The target is the SEC-C motif-containing protein from Halanaerobium congolense.

Target sequence: MSSFPILFDEFLLNNPFMSIYPTKTKNIVIRGDYSFDIDPPECDHIIDEYKLKIVIYNDFPNKLPKVFEMENKIPRHNTIFHVNQDHSLCLGSTLNILKSLKKNPDLNSYAKNFLIPYLYDTSRLLEDKTRTRYHGELSHGNKGLIEEYKELFELDHKNQVLDTIYLLTLPYQLAKEIKCSCGCGRKLKDCDFKNTIKKYKKYAAESWYQKHLENIIKRGYRWEKINLIY

Starting binder sequence: PTEAERRRRNQYINILKFRDLLQLVRLFEEQAKQDPAMREMMIAYIKNIIERVKQTDLGNEEARQQLLKGFREVLASLEQ

All structures and outcomes here are computed, so experiments could show different effects on binding.

## Trial 1: D20M and Q23K

With D20M and Q23K, the binder ranks far lower than the starting design, which remains the baseline. In the binder's first helix, Asp20 originally grazes the target around Leu12, Pro16 and Met18, while Gln23 rests against target Ile20. The variant cannot be placed reliably on the target, so there are no new contacts to interpret, and either mutation could be responsible.

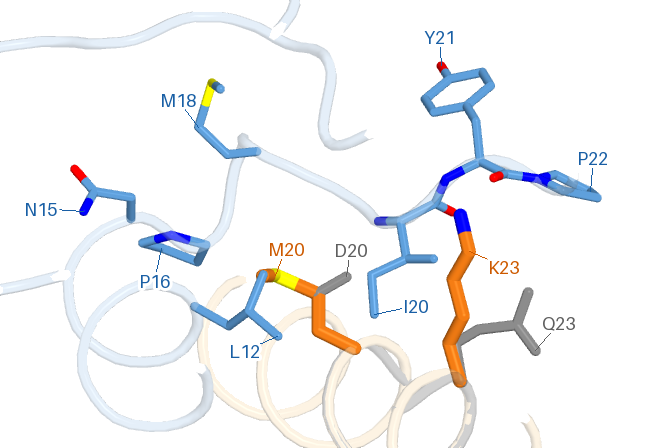
D20M and Q23K are overlaid on the earlier pose near target Leu12, Met18 and Ile20, with old side chains gray, new ones orange and target residues blue. Dashes in these pictures mark polar contacts in a single prediction; the description keeps to bonds found in a majority of the models.

## Trial 2: L16I and F28L

L16I and F28L leave the ranking about level, and the baseline stays. Binder Ile16 meets target Pro16 and Phe17 just as leucine does. Further along the helix, Leu28 gives up the phenylalanine's contacts with target Phe4, Phe8 and Ile28 and lies against Ser3 and Pro5. Both swaps keep hydrophobic side chains at hydrophobic patches, which may be why the pair is tolerated.

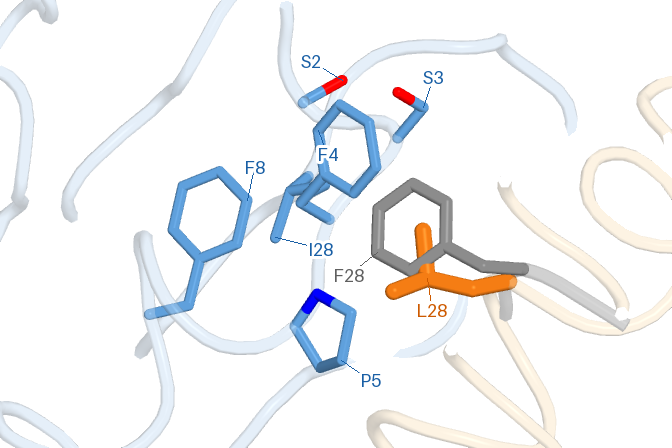
F28L is shown with target Ser3, Phe4, Pro5, Phe8 and Ile28.

## Trial 3: R9H and D20N

R9H with D20N gives a far better predicted binder, which becomes the baseline. Binder position 9 has no persistent target contact as either arginine or histidine. At position 20, the aspartate's glancing contact gives way to an asparagine that sits against target Leu12 and Ser19 and hydrogen bonds to the backbone of Pro16 and Met18.

Asparagine is about the size of aspartate, but it is neutral and its amide can donate hydrogen bonds to backbone carbonyls. That makes D20N the likelier source of the gain, although it is not tested alone.

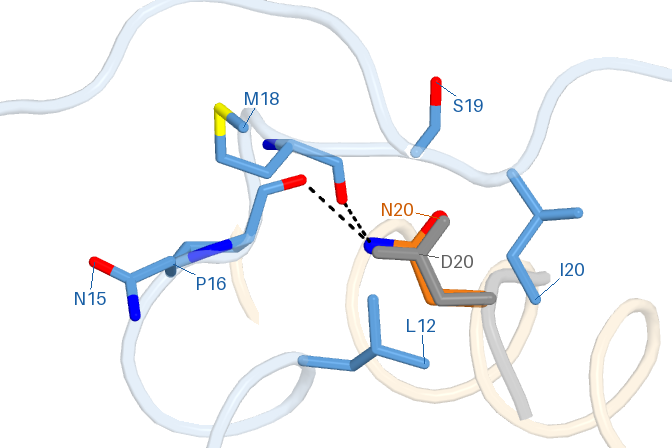
D20N is shown with target Leu12, Pro16, Met18 and Ser19.

## Trial 4: I13L and L16M

The modelled interface deteriorates sharply with I13L and L16M, and neither is kept. Both binder positions face Pro16 and Phe17 in a target loop. Leu13 retains these neighbours, but Met16 only brushes them, and a new hydrogen bond from binder Asn20 to target Ser19 does not compensate. A looser fit on the loop may contribute, though this pair cannot show each mutation's share.

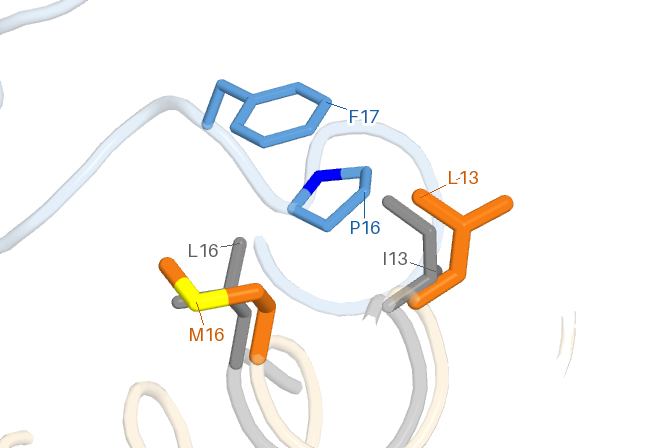
I13L and L16M are shown with target Pro16 and Phe17.

## Trial 5: L21E and Q23N

Carrying L21E and Q23N, the design is expected to be a much weaker binder, so the baseline holds. Binder Leu21 normally lies against Asp9 and Leu13 on a target helix, and Gln23 against target Ile20. The variant docks differently, with Glu21 against target Tyr166 and Asn23 just reaching Ile229. Placing a negative charge beside target Asp9 could disfavor the original pose, but the shortened side chain at 23 may also matter.

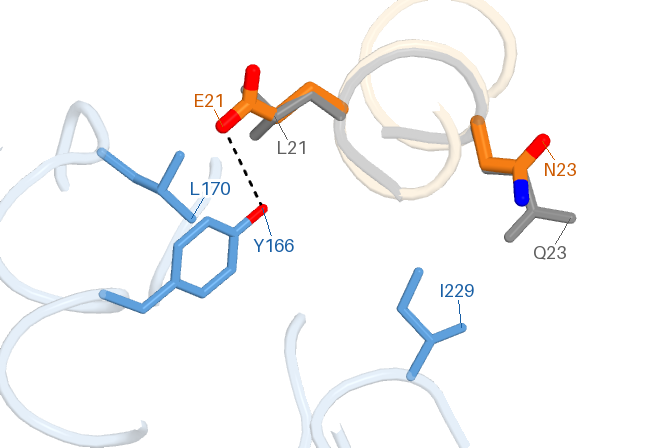
L21E and Q23N are shown near target Tyr166, Leu170 and Ile229, with the old binder overlaid on the new pose.

## Trial 6: F28M

F28M alone underperforms in silico and is dropped. In the baseline, binder Phe28 contacts target Phe4, Pro5, Phe8 and Ile28. Methionine trades Ile28 for Ser3, while binder Met41 picks up target Pro5. A flexible chain may suit this patch less well than a rigid ring. Lost contacts alone do not explain the result, since Leu28 also loses Ile28 in trial 2 without an evident penalty.

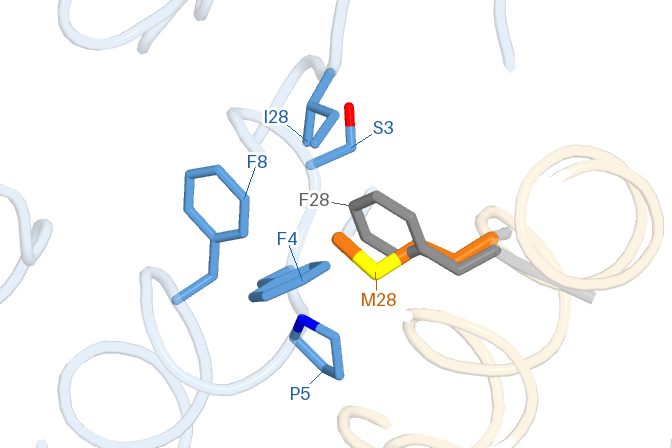
F28M is shown with target Ser3, Phe4, Pro5, Phe8 and Ile28.

## Trial 7: L16M

On its own, L16M makes a poorer predicted binder, and the baseline keeps Leu16. Methionine still meets target Pro16 but loses Phe17, while binder Asn20 again gains a hydrogen bond to target Ser19. Leucine and isoleucine both reach Phe17, suggesting that a branched side chain fits this loop better. The drop is smaller than in trial 4, which implies that I13L adds a cost there.

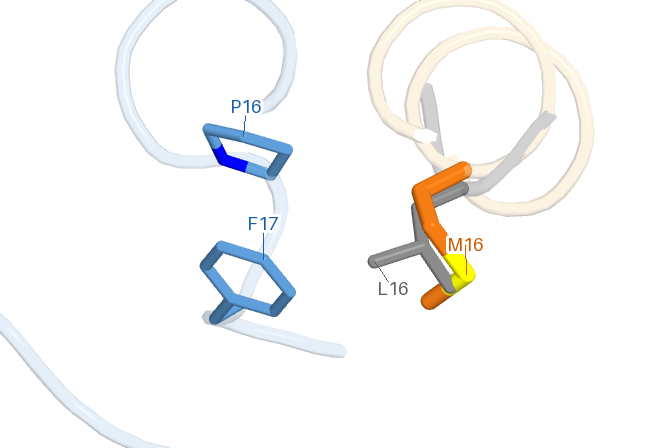
L16M is shown with target Pro16 and Phe17.

## Trial 8: L16A

The binder ranks lower with L16A, which is also discarded. Alanine's methyl group contacts target Pro16 but falls short of Phe17, and elsewhere binder Phe28 loses target Ile28. A short side chain and a long one now share both the loss of Phe17 and the outcome, supporting the idea that position 16 needs to cover that aromatic ring.

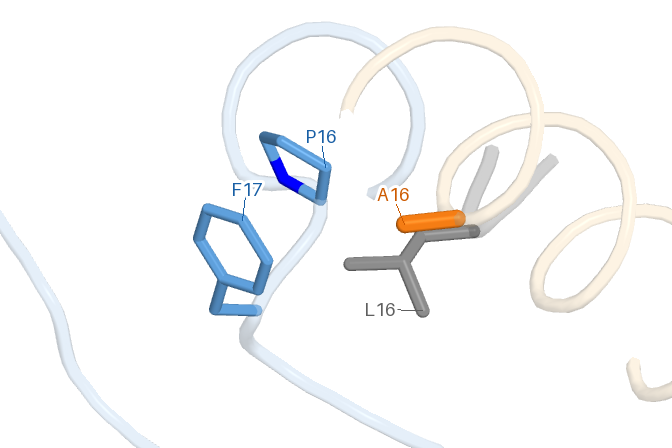
L16A is shown with target Pro16 and Phe17.

## Trial 9: D35S

D35S makes no appreciable difference in silico, so the baseline is unchanged. Asp35, in a binder loop, only skims target Met1, and serine has no lasting contact at all. This peripheral position appears to contribute little to the interface.

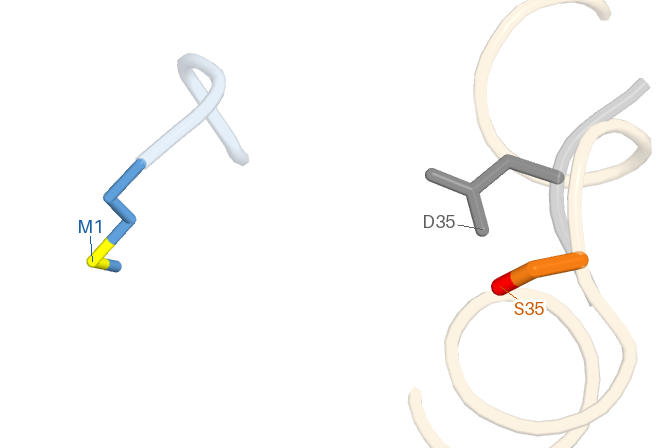
D35S is shown with target Met1.

## Trial 10: F28Y and Y45D

Together, F28Y and Y45D yield a far poorer predicted binder and are not carried forward. In the baseline, binder Phe28 occupies the patch around target Phe4 and Phe8, while Tyr45, on the second helix, touches target Asp9 and hydrogen bonds to it. The variant has no dependable docking position. An aspartate at 45 could repel Asp9, and a hydroxyl at 28 could be costly to bury, but the two possibilities cannot be separated.

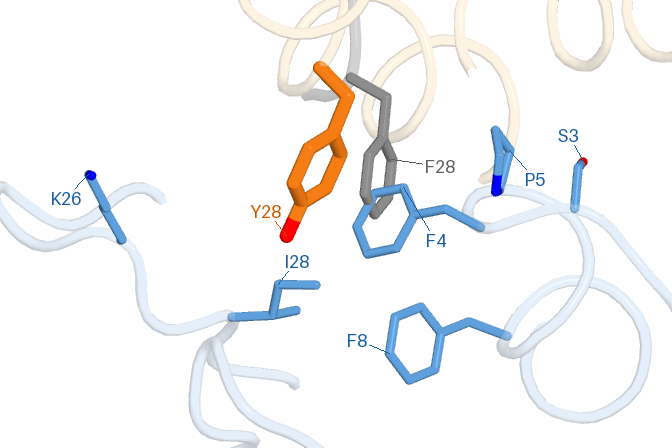
F28Y is shown with target Phe4, Pro5, Phe8 and Ile28.

## Trial 11: L24A

L24A is expected to give a weaker binder, and leucine stays. Binder Leu24 sits centrally, among target Pro5, Phe8, Asp9, Leu12 and Ile20. Alanine keeps only Ile20 of these and adds Phe4. New contacts appear elsewhere, from binder Asn20 to target Ser19, Leu27 to Pro22 and Tyr45 to Phe4, but they apparently cannot make up for the hydrophobic bulk removed from the middle of the interface.

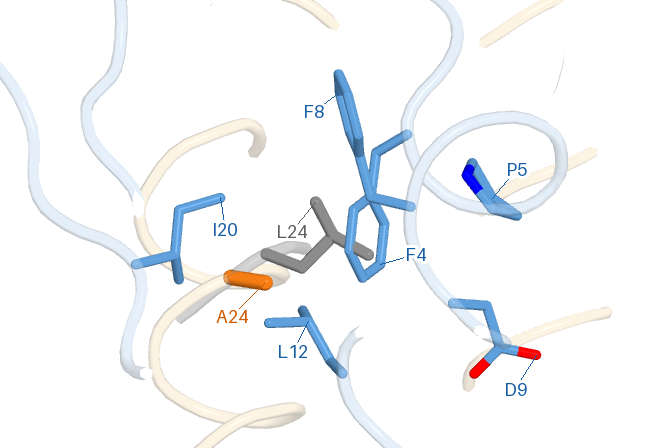
L24A is shown with target Pro5, Phe8, Asp9, Leu12 and Ile20.

## Trial 12: K17Y

The modelled interface improves with K17Y, which joins the baseline. Binder Lys17 contacts only target Leu13, whereas tyrosine lies along Asp9, Leu12 and Leu13 and hydrogen bonds to Asp9. Its chemistry seems well matched to this target helix, offering a ring for the leucines and a hydroxyl for the carboxylate.

The surroundings adjust too. Binder Arg52 forms a salt bridge with target Asp9, and Asn20 exchanges its backbone hydrogen bond to Pro16 for one to Ile20. Binder Leu21 loses target Leu13, and Leu24 loses Asp9. The gain may reflect this whole rearrangement.

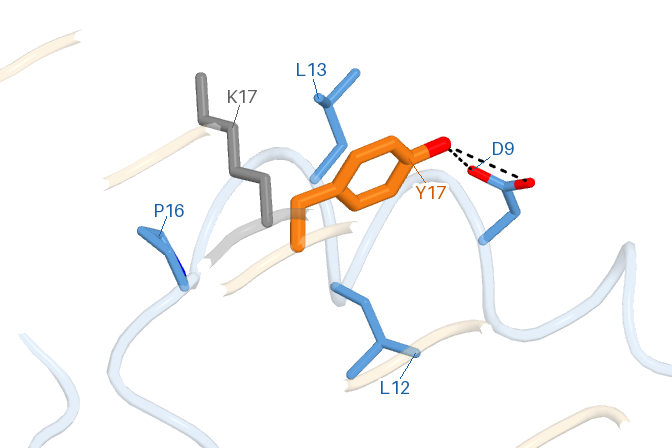
K17Y is shown with target Asp9, Leu12, Leu13 and Pro16.

## Trial 13: L27W and F28V

The combination of L27W and F28V underperforms the baseline in silico and is set aside. Binder Leu27 touches target Ile28, and tryptophan extends that reach to Pro22, Lys26 and Asn27. Valine at 28, however, keeps only target Phe4, giving up Ser3, Pro5, Phe8 and Ile28. It may be too small for the patch, or the tryptophan may fit poorly despite its wider contact.

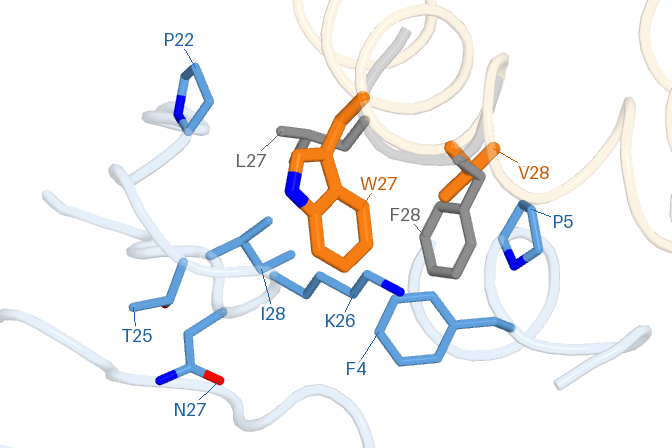
L27W and F28V are shown with target Phe4, Pro5, Pro22, Lys26, Asn27 and Ile28.

## Trial 14: I13E and M41E

With I13E and M41E the design is a better predicted binder, and both enter the baseline. Binder Glu13 meets target Pro16 and Phe17 as isoleucine does, and Glu41, on the second helix, keeps methionine's contact with target Phe4. The unchanged contacts do not account for the gain. Glutamate can rest its methylene groups on a nonpolar surface while exposing its charge to water, which may explain why it is accommodated, but neither mutation can be credited individually.

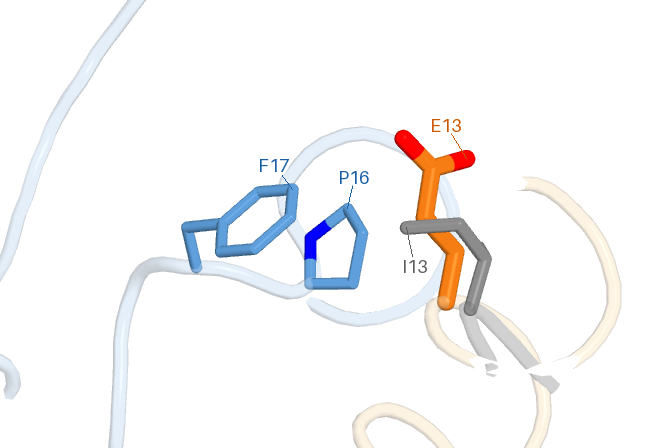
I13E is shown with target Pro16 and Phe17.

## Trial 15: L21M

L21M ranks lower, leaving the baseline as it is. Binder Leu21 now contacts only target Asp9, and methionine keeps that contact while adding Leu12. The contacts offer no clear reason for the decline, and they show that touching more of the target need not improve a prediction.

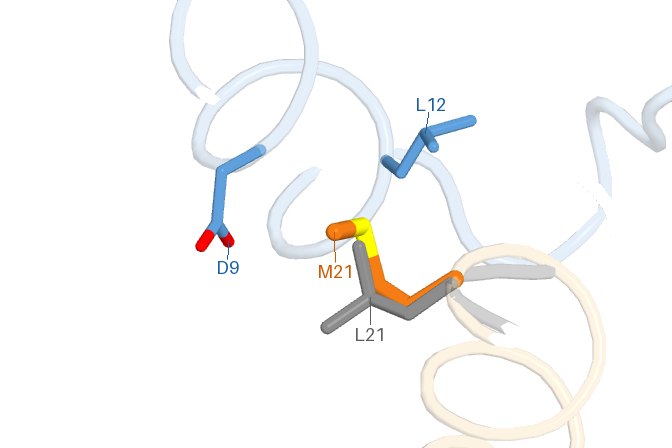
L21M is shown with target Asp9 and Leu12.

## Trial 16: E13L and Y17F

A much weaker binder is expected from E13L with Y17F, and both are rejected. Binder Leu13 keeps target Pro16 and Phe17. Binder Phe17 still lies against target Leu12 and Leu13, but without the hydroxyl it loses both the hydrogen bond and the contact with Asp9. That loss is a plausible cause, though leucine at 13 also accompanies the large drop in trial 4 and may share the responsibility.

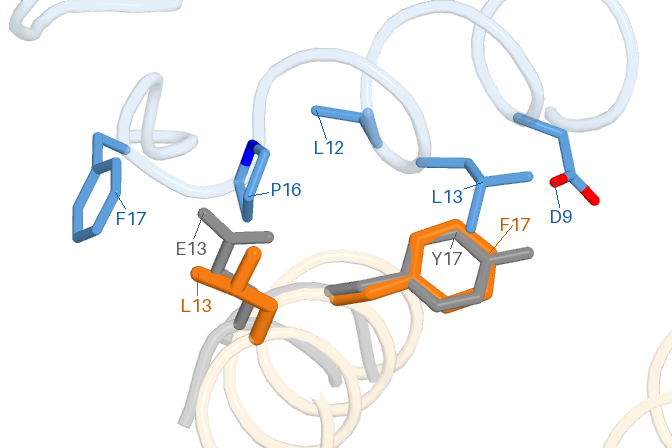
Y17F and E13L are shown with target Asp9, Leu12, Leu13, Pro16 and Phe17.

## Trial 17: F28L and Y45F

F28L and Y45F rank about the same as the baseline, which is retained. Binder Leu28 keeps only target Pro5 from the phenylalanine's broad patch. Phe45 preserves the tyrosine's contacts with target Pro5, Ile6 and Asp9 but cannot hydrogen bond to Asp9, and binder Tyr17 loses some of its contact with that residue. The level result suggests that the hydroxyl at 45 is dispensable here, and it echoes the tolerance for Leu28 in trial 2.

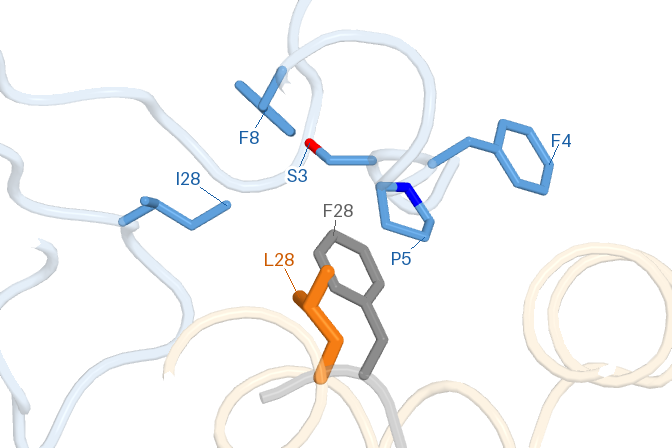
F28L is shown with target Ser3, Phe4, Pro5, Phe8 and Ile28.

## The final design

The best design is the one from trial 14, carrying R9H, I13E, K17Y, D20N and M41E. It ranks far higher than the start, and its interface is predicted with confidence.

Final binder sequence: PTEAERRRHNQYENILYFRNLLQLVRLFEEQAKQDPAMREEMIAYIKNIIERVKQTDLGNEEARQQLLKGFREVLASLEQ

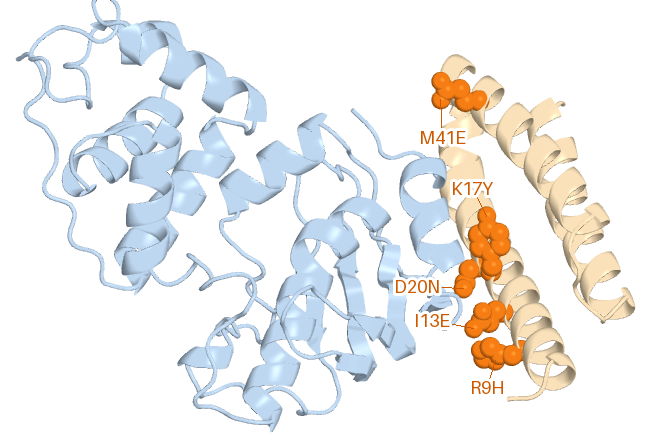
The final complex is shown with the target pale blue, the binder pale orange and the side chains that differ from the start as orange spheres.

## What this target wants

The predictions favor a binder that covers the target's hydrophobic surface and supplies well-placed polar partners beside it. Binder Leu24 provides central bulk against target Pro5, Phe8 and Ile20. Position 28 suits phenylalanine near target Phe4 and Phe8, with leucine tolerated in the pairs tried. Binder Gln23 and Leu27 contact target Ile20 and Ile28, while Met38, Glu41 and Met42 gather around Phe4.

At the target's Pro16 and Phe17 loop, the predictions favor a branched hydrophobic residue at binder position 16, joined in the final design by His9, Tyr12 and Glu13. Asparagine is preferred at 20, where it hydrogen bonds to the backbone of target Met18 and Ile20. Target Asp9 is the main polar anchor, engaged by binder Tyr17, Tyr45 and Arg52. Tyrosine is favored at 17, whereas a ring without the hydroxyl appears sufficient at 45.

The modelled results argue against alanine at 16 or 24 and methionine at 16, 21 or 28. With less certainty, because they come from paired mutations, they also discourage leucine at 13, methionine at 20, valine or tyrosine at 28, and acidic side chains at 21 or 45, next to target Asp9.